How can an antibody grip a patch where greasy and charged side chains lie side by side? This site, on an N-acetyltransferase from Nocardioides, is built largely from strands, and a binder must bury their nonpolar surface without stranding polar groups. All structures and binding effects here are model predictions, so experiments might disagree.

Target: MDVTVQENAAAHRYEAVDETGAVAGFVEFVDHRGTRLLFHTEVDDAYEGQGVGGALARQVLDQALAAGLDVRVTCPFLTSWIGRHPEYADKVTLG

Starting antibody Fv: VH: QVQLVQSGAEVKKPGESVKVSCKASGYINEIGLPHWVRQAPGQGLEWMGWIHDEFEFGQYNEKFKGRVTITADKSTSTAYMELSSLRSEDTAVYYCARLSPFRDYWGQGTTVTVSS VL: DIQMTQSPSSLSASVGDRVTITCKASQNIKQGLAWYQQKPGKAPKLLISSGSSLKSGVPSRFSGSGSGTDFTLTISSLQPEDFATYFCQQESEGSYTFGQGTKVEIK

Predicted starting complex, target first:
Amino acid sequence: MDVTVQENAAAHRYEAVDETGAVAGFVEFVDHRGTRLLFHTEVDDAYEGQGVGGALARQVLDQALAAGLDVRVTCPFLTSWIGRHPEYADKVTLG
Amino acid sequence: QVQLVQSGAEVKKPGESVKVSCKASGYINEIGLPHWVRQAPGQGLEWMGWIHDEFEFGQYNEKFKGRVTITADKSTSTAYMELSSLRSEDTAVYYCARLSPFRDYWGQGTTVTVSS
Amino acid sequence: DIQMTQSPSSLSASVGDRVTITCKASQNIKQGLAWYQQKPGKAPKLLISSGSSLKSGVPSRFSGSGSGTDFTLTISSLQPEDFATYFCQQESEGSYTFGQGTKVEIK
């Protein structure tokens, strides 16, 4: 399934949207002094098993890093995903 | 199952403060911190705000003019809402709720009555 | 601020009737609208998110439609347990605004 991650800064989350514009998943964040804390992730049960979680994780991390933010991750989903994708491990703070 | 359990009913006088607690029985960091919503008798729902305790970042409804303070204690999985300088129009049921596009969890509500 | 206006504020209907409740946003909120059901003495319960996405466990007689500024909740065949107040809610601007509610009474 193809999703595009968009930042909804007003709602403090990244949203994975499908081709119809429906939100299939999101990552919540808060910002403080150049640090973006990624603390919670949900994927809609209707999209389970369609690769939304992985697409969400990769696009969120890529977008946050490209924005020059210090990225901190406490979200259990992203922590586990980064453990399986170590190319991000040196680019973020876990915990 | 995640449950949000709130503190009991309060009777207050104008000018006093009230602090309502909301304890999560599950993994609060997996569901995020709750929002606070109130409902006056016979009225609709009014969002009050939320916070994230790590940075003490919060978004509050301007209507409350800095009278509301939302806090959390991660070690006890408990969030708090304090409303100061109470007025009779603050009489309402106060809910803590986790609101997201996919899920909602609501506390049972805490009735706060403000009367002189 | 985005204001949400529901119509009607109340209605009476019989079991089996089709019920329609509308919600109008003061500005374009795309699909960022939810519908909640609240029964007396209980907390609200999410029925529909993103304008039309029915939540798990909600009966299929409930449906939502619309986008932009005009949204509709439909109950295709009203049941006795559907006596409740229904609220729309927007979530597109980082603050959360509820409509004033629509009370559905069953005779």
């Amino acid at each position: 399934m193809d999703v595009t991650v968009q930042e909804n800064a007003a709602a403090h989350r990244y949203e994975a949207v499908d081709e119809t514009g429906a939100v299939a998943g999101f990552v919540e964040f808060v910002d403080h002094r150049g640090t973006r804390l990624l603390f919670h992730t949900e994927v809609d049960d209707a999209y389970e098993g369609q690769g939304v979680g992985g697409a969400l994780a990769r696009q969120v991390l890529d977008q946050a890093l490209a924005a020059g933010l210090d990225v901190r991750v406490t979200c259990p989903f992203l922590t586990s995903w980064i453990g399986r994708h170590p190319e991000y491990a040196d680019k973020v703070t876990l915990g | 199952q995640v449950q949000l359990v709130q503190s009991g009913a309060e009777v207050k006088k104008p000018g006093e403060s009230v602090k309502v607690s909301c304890k999560a029985s599950g993994y609060i960091n997996e569901i995020g911190l709750p929002h606070w919503v109130r409902q006056a008798p016979g009225q609709g729902l009014e969002w009050m705000g939320w916070i994230h305790d790590e940075f003490e970042f919060g978004q509050y409804n301007e209507k409350f003019k800095g009278r509301v303070t939302i806090t959390a204690d991660k070690s006890t999985s408990t969030a708090y809402m304090e409303l100061s300088s109470l007025r009779s129009e603050d009489t309402a049921v106060y809910y803590c709720a986790r609101l997201s596009p996919f899920r909602d969890y609501w506390g049972q509500g805490t009735t706060v009555t403000v009367s002189s | 601020d985005i204001q949400m206006t529901q119509s009607p504020s109340s209605l009476s209907a019989s079991v089996g009737d089709r019920v329609t409740i509308t919600c109008k946003a003061s500005q374009n909120i795309k699909q960022g609208l939810a519908w909640y059901q609240q029964k007396p003495g209980k907390a609200p319960k999410l029925l529909i998110s993103s304008g039309s996405s029915l939540k798990s466990g909600v009966p299929s007689r409930f449906s939502g439609s619309g986008s932009g500024t005009d949204f509709t909740l439909t109950i295709s065949s009203l049941q006795p347990e559907d006596f409740a107040t229904y609220f729309c809610q927007q979530e597109s601007e980082g603050s959360y605004t509820f409509g004033q509610g629509t009370k559905v009474e069953i005779k």

Numbering is sequential along each chain. Binder residues are marked VH or VL; unmarked ones are the target's. Each design mutates the template, the best design so far.

## Design 1

Q: VH Pro101, in CDR-H3, packs against Arg13 and Phe26. Rate VH proline 101 to leucine as positive, negative or null for predicted affinity.

A: Positive, most likely, and this becomes the template. Leucine keeps both contacts and reaches Val23, probably burying more nonpolar surface. VL Gln31 and VL Ser53 also gain hydrogen bonds.

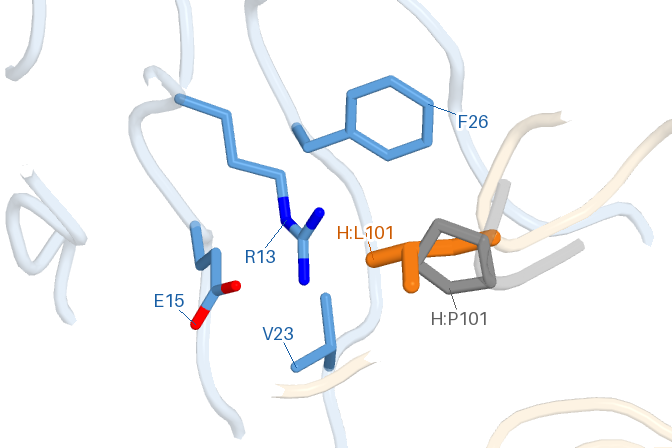
VH proline 101 to leucine near Arg13, Val23 and Phe26, with the old side chain gray, the new orange and target residues blue. Throughout, dashed lines are the polar contacts of just the one model drawn; the discussion ignores those that don't recur across predictions.

## Design 2

Q: VH Arg98 pairs with Glu28, while VH Phe102 lies across Val23–Phe26 and Glu42–Asp44. With VH arginine 98 to serine and VH phenylalanine 102 to tryptophan, should we expect improvement?

A: No, expect a decline. Tryptophan covers the same residues, but serine makes no lasting contact. Either the lost salt bridge or the bulkier ring could be responsible.

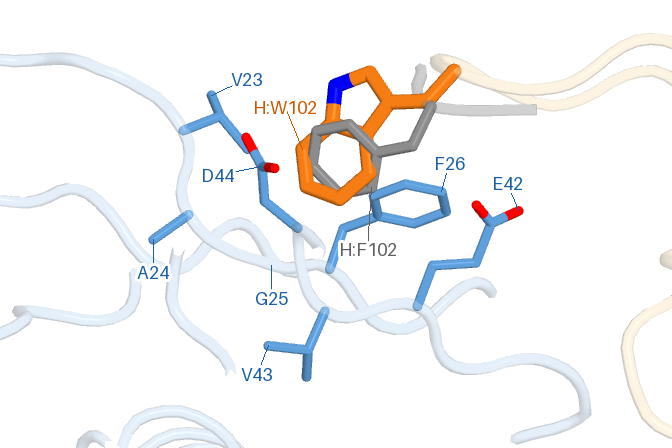
VH phenylalanine 102 to tryptophan beside Val23–Phe26 and Glu42–Asp44.

## Design 3

Q: VH Leu101 touches Arg13, Val23 and Phe26, next to the broadly packed VH Phe102. Do VH leucine 101 to valine and VH phenylalanine 102 to valine hurt predicted binding?

A: Yes, severely. VH Val101 loses Arg13, and VH Val102 retains only Phe26, Glu42 and Asp44. Together, the valines seem too short to cover this surface.

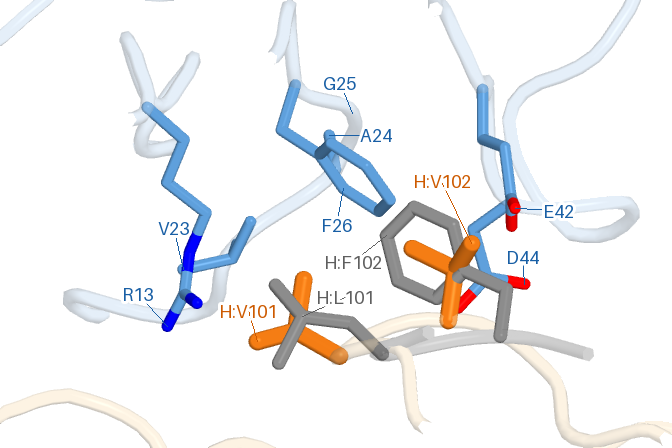
Valines replacing VH Leu101 and VH Phe102 near Arg13, Phe26 and Glu42.

## Design 4

Q: VH Gly32, in CDR-H1, grazes Phe39. Is the predicted effect of VH glycine 32 to serine positive, negative or null?

A: Null. Serine also just brushes Phe39, apparently adding little. VH Arg98 loses its Glu28 salt bridge without evident cost.

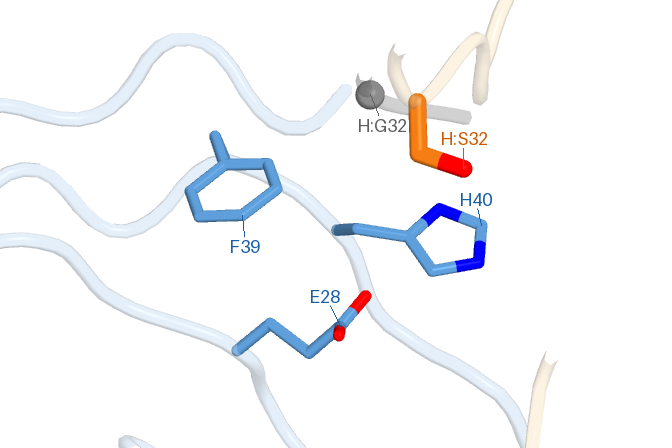
VH glycine 32 to serine near Glu28, Phe39 and His40.

## Design 5

Q: VL Glu93, in CDR-L3, skims Ala10 and Ala11. Which way does modelled affinity move with VL glutamate 93 to tyrosine?

A: Nowhere; it stays put. Tyrosine is equally peripheral, so its ring probably finds little to bury.

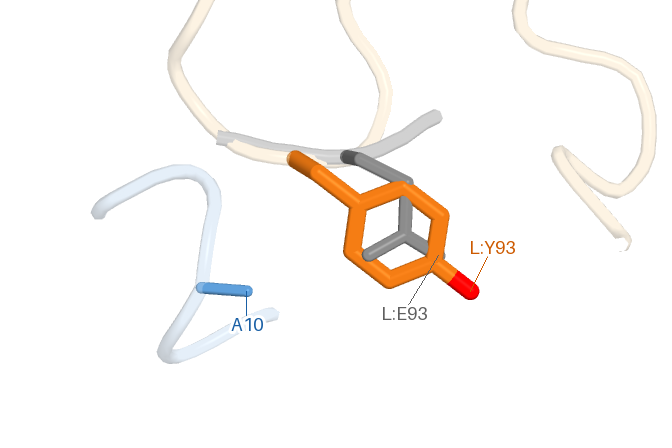
VL glutamate 93 to tyrosine near Ala10.

## Design 6

Q: VL Gly94 shares a backbone hydrogen bond with Ala10. Would VL glycine 94 to arginine give a stronger or weaker predicted binder?

A: Neither; it is comparable. Arginine keeps that bond, packs against Ala11 and His12, and hydrogen-bonds to the His12 and Phe29 backbones. The cost of immobilizing a flexible, charged side chain may cancel these gains.

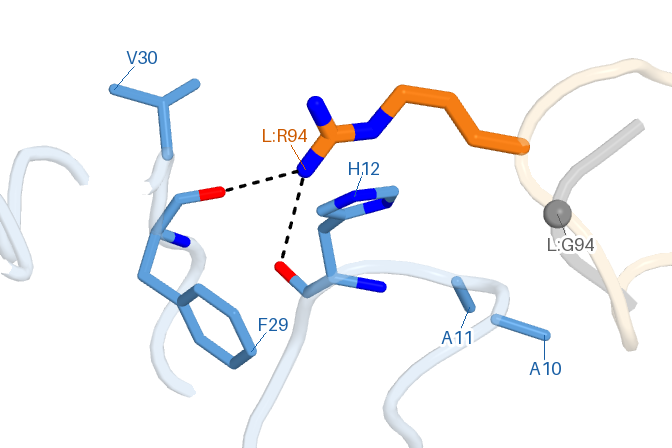
VL glycine 94 to arginine near Ala10, His12 and Phe29.

## Design 7

Q: VH Leu101 contacts Arg13, Val23 and Phe26, and VL Lys55, in CDR-L2, pairs with Asp44. How would you rate VH leucine 101 to tyrosine with VL lysine 55 to glycine?

A: Strongly negative for predicted affinity. Tyrosine keeps the packing and hydrogen-bonds to Arg13 and Glu15, but Asp44 loses both its salt bridge and its bond to VL Ser53. Those losses may outweigh the gains, though neither mutation is tested alone.

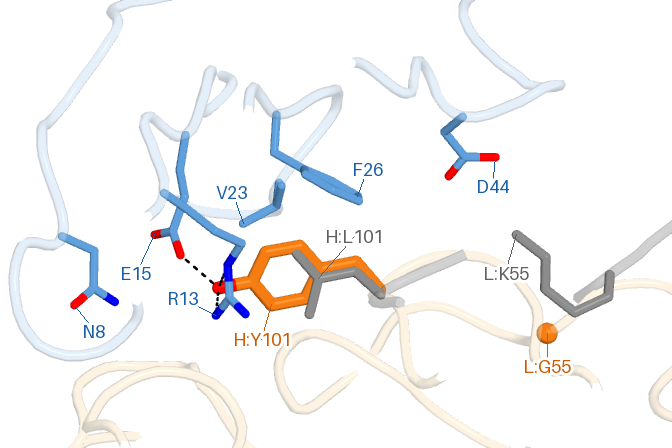
VH leucine 101 to tyrosine and VL lysine 55 to glycine near Arg13, Glu15 and Asp44.

## Design 8

Q: VH His52, in CDR-H2, rests on Val30 and Phe39, while VL Gly94 bonds to the Ala10 backbone. Should we expect VH histidine 52 to valine with VL glycine 94 to tyrosine to improve the binder?

A: Yes, improvement is expected, and both enter the template. Valine keeps Phe39; tyrosine packs against His12 and Val30 and hydrogen-bonds to the Asp31 backbone. The binder shifts, moving VH Phe57 from His12 to His32 and breaking the VH Glu54 salt bridge with Arg72. The new arrangement may fit better, but credit belongs to the pair.

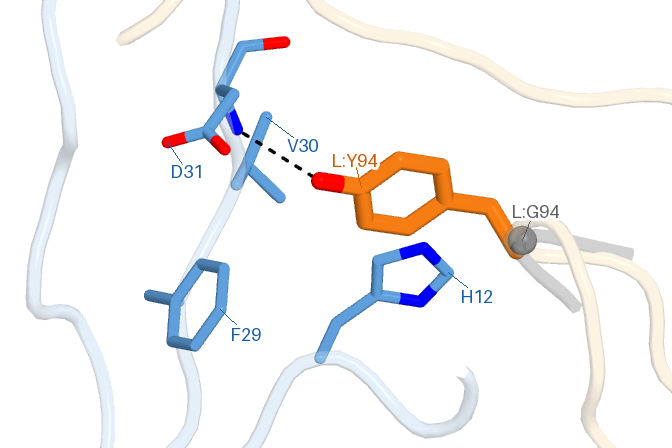
VL glycine 94 to tyrosine near His12, Val30 and Asp31, with the old binder overlaid on the new pose.

## Design 9

Q: VH Glu54 touches Thr74 and makes a backbone hydrogen bond to Arg72; VL Ser92 grazes Ala10 and His12. Do VH glutamate 54 to isoleucine and VL serine 92 to tyrosine hurt predicted binding?

A: Yes, greatly. Isoleucine merely leans on Arg72, and tyrosine hardly engages the target. VL Glu91 loses its Arg13 salt bridge and VL Tyr94 leaves Val30, suggesting a disturbed CDR-L3, though either mutation could be responsible.

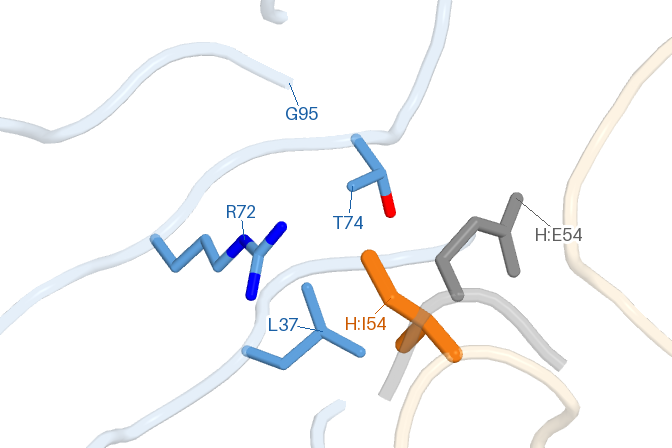
VH glutamate 54 to isoleucine near Leu37, Arg72 and Thr74.

## Design 10

Q: VH Phe57 packs against Val30 and His32. Is VH phenylalanine 57 to leucine positive, negative or null for predicted affinity?

A: Negative. Leucine retains only His32, and VL Tyr94 also loses Val30. The flat ring probably helps hold this cluster together.

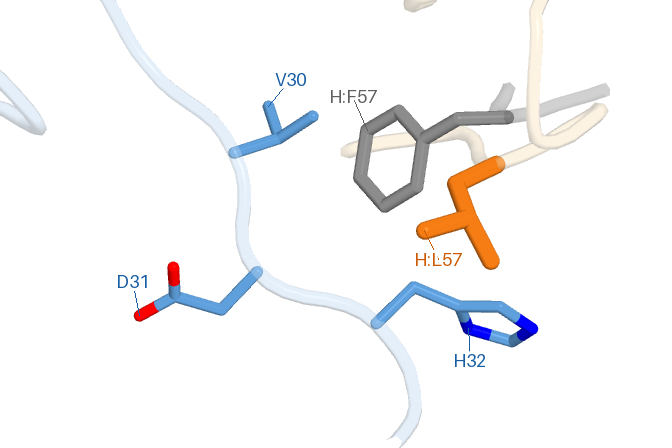
VH phenylalanine 57 to leucine near Val30, Asp31 and His32.

## Design 11

Q: VH Phe102 spans Val23–Phe26 and Glu42–Asp44, while VL Glu93 brushes Ala10 and His12. Where does modelled affinity move with VH phenylalanine 102 to arginine and VL glutamate 93 to isoleucine?

A: Sharply downward. The binder repositions, with isoleucine against Glu28 and Phe39 and arginine making only a salt bridge to Asp44. One charge pair probably cannot replace the ring's extensive packing, although isoleucine may contribute to the loss.

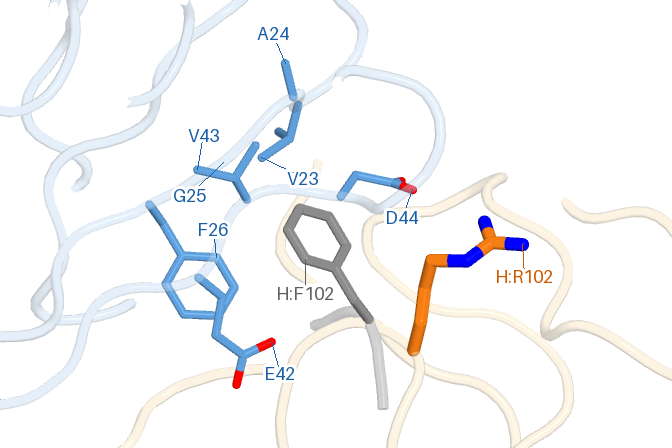
VH phenylalanine 102 to arginine beside Val23–Phe26 and Glu42–Asp44.

## Design 12

Q: VL Tyr94 contacts His12, Val30 and the Asp31 backbone. Would VL tyrosine 94 to phenylalanine make a stronger or weaker predicted binder?

A: Weaker. Phenylalanine loses all three contacts, making just a backbone hydrogen bond with Ala10. Only the hydroxyl is removed, so it likely helps seat the ring.

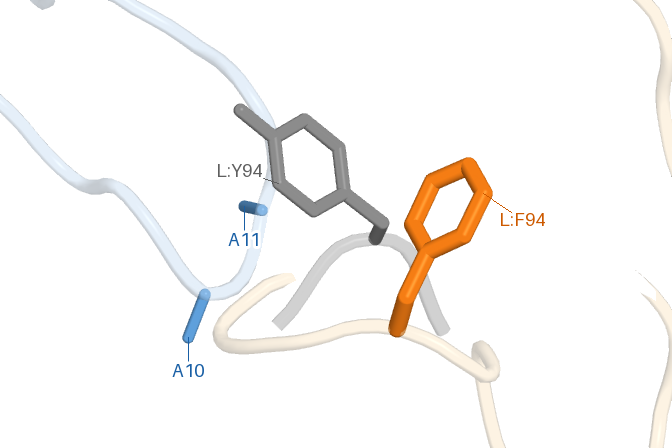
VL tyrosine 94 to phenylalanine near Ala10 and Ala11, with the old binder overlaid on the new pose.

## Design 13

Q: VH Val52 sits against Phe39. How would you rate VH valine 52 to glycine for predicted affinity?

A: Strongly negative. Glycine has no stable target contact, and VL Tyr94 loses its Asp31 bond. Removing the side chain probably leaves a cavity and loosens CDR-H2.

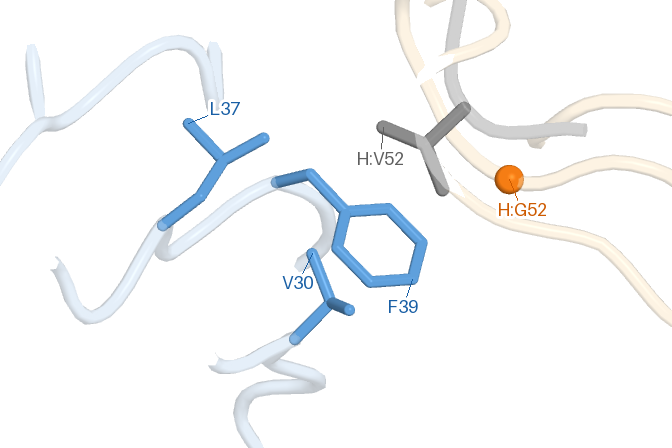
VH valine 52 to glycine near Val30, Leu37 and Phe39.

## Design 14

Q: VL Ser92 lightly touches Ala10 and His12. Should we expect improvement from VL serine 92 to isoleucine?

A: No, expect no meaningful change. Isoleucine packs against Ala10 and Ala11, perhaps offsetting the loss of the VL Glu91 salt bridge to Arg13 and the VL Tyr94 bond to Asp31.

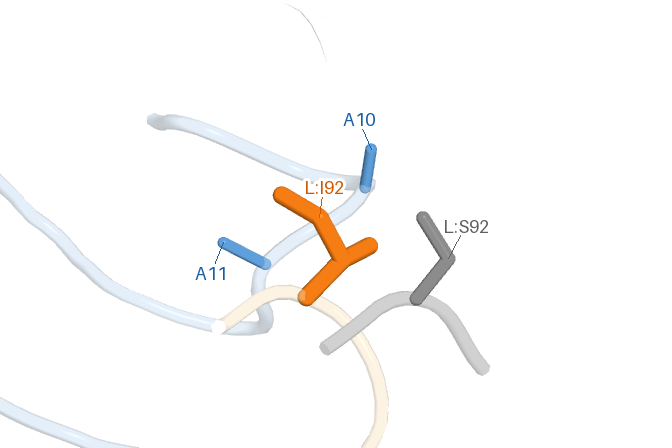
VL serine 92 to isoleucine near Ala10 and Ala11.

## Design 15

Q: VH Glu30 grazes His40, and VH Glu54 contacts Arg72 and Thr74. Do VH glutamate 30 to glutamine and VH glutamate 54 to tryptophan hurt predicted binding?

A: No, it is essentially unchanged. Glutamine makes a backbone hydrogen bond to His40, while tryptophan disengages. These effects may cancel, or both may be minor.

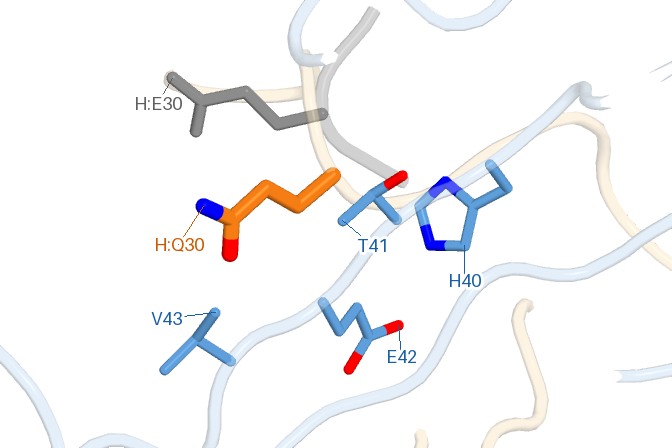
VH glutamate 30 to glutamine near His40, Thr41 and Glu42.

## What the target wants

Design 8 is best overall, carrying VH Val52, VH Leu101 and VL Tyr94. It is predicted to bind far better than the starting antibody, with moderate confidence in the modelled interface.

Final sequence: VH: QVQLVQSGAEVKKPGESVKVSCKASGYINEIGLPHWVRQAPGQGLEWMGWIVDEFEFGQYNEKFKGRVTITADKSTSTAYMELSSLRSEDTAVYYCARLSLFRDYWGQGTTVTVSS VL: DIQMTQSPSSLSASVGDRVTITCKASQNIKQGLAWYQQKPGKAPKLLISSGSSLKSGVPSRFSGSGSGTDFTLTISSLQPEDFATYFCQQESEYSYTFGQGTKVEIK

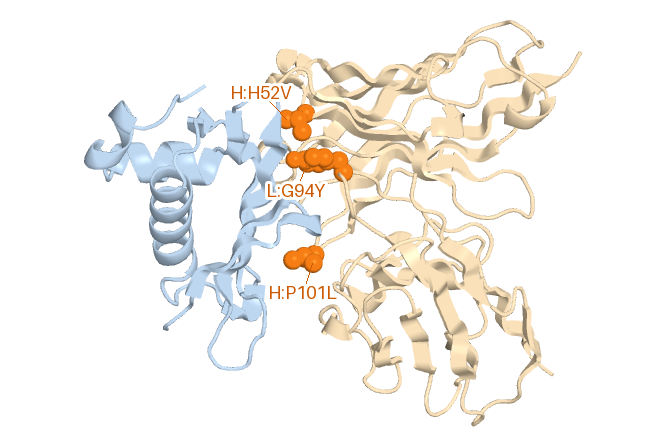
The final complex, with the target pale blue, the binder pale orange and mutated side chains as orange spheres.

The predictions favor two packed clusters. In CDR-H3, VH Leu101 covers Arg13 and Phe26, and VH Phe102 spreads over Val23–Phe26 and Glu42–Asp44. Around Val30 and Phe39, they favor a compact hydrophobic side chain at VH 52, an aromatic ring at VH 57, and tyrosine, with its hydroxyl, at VL 94. Complementary charges border these clusters: VH Arg98 with Glu28, VH Arg103 with Glu42 and Asp45, and VL Glu91 with Arg13, although the first and last can lapse without a net penalty.

The predictions argue against emptying VH 52, trimming VH Phe57 or removing the VL Tyr94 hydroxyl. Paired mutations also caution against shrinking VH 101 and 102, charging VH 102 or dropping VL Lys55. The single substitutions tried at peripheral VH 32, VL 92 and VL 93 bring no predicted gain.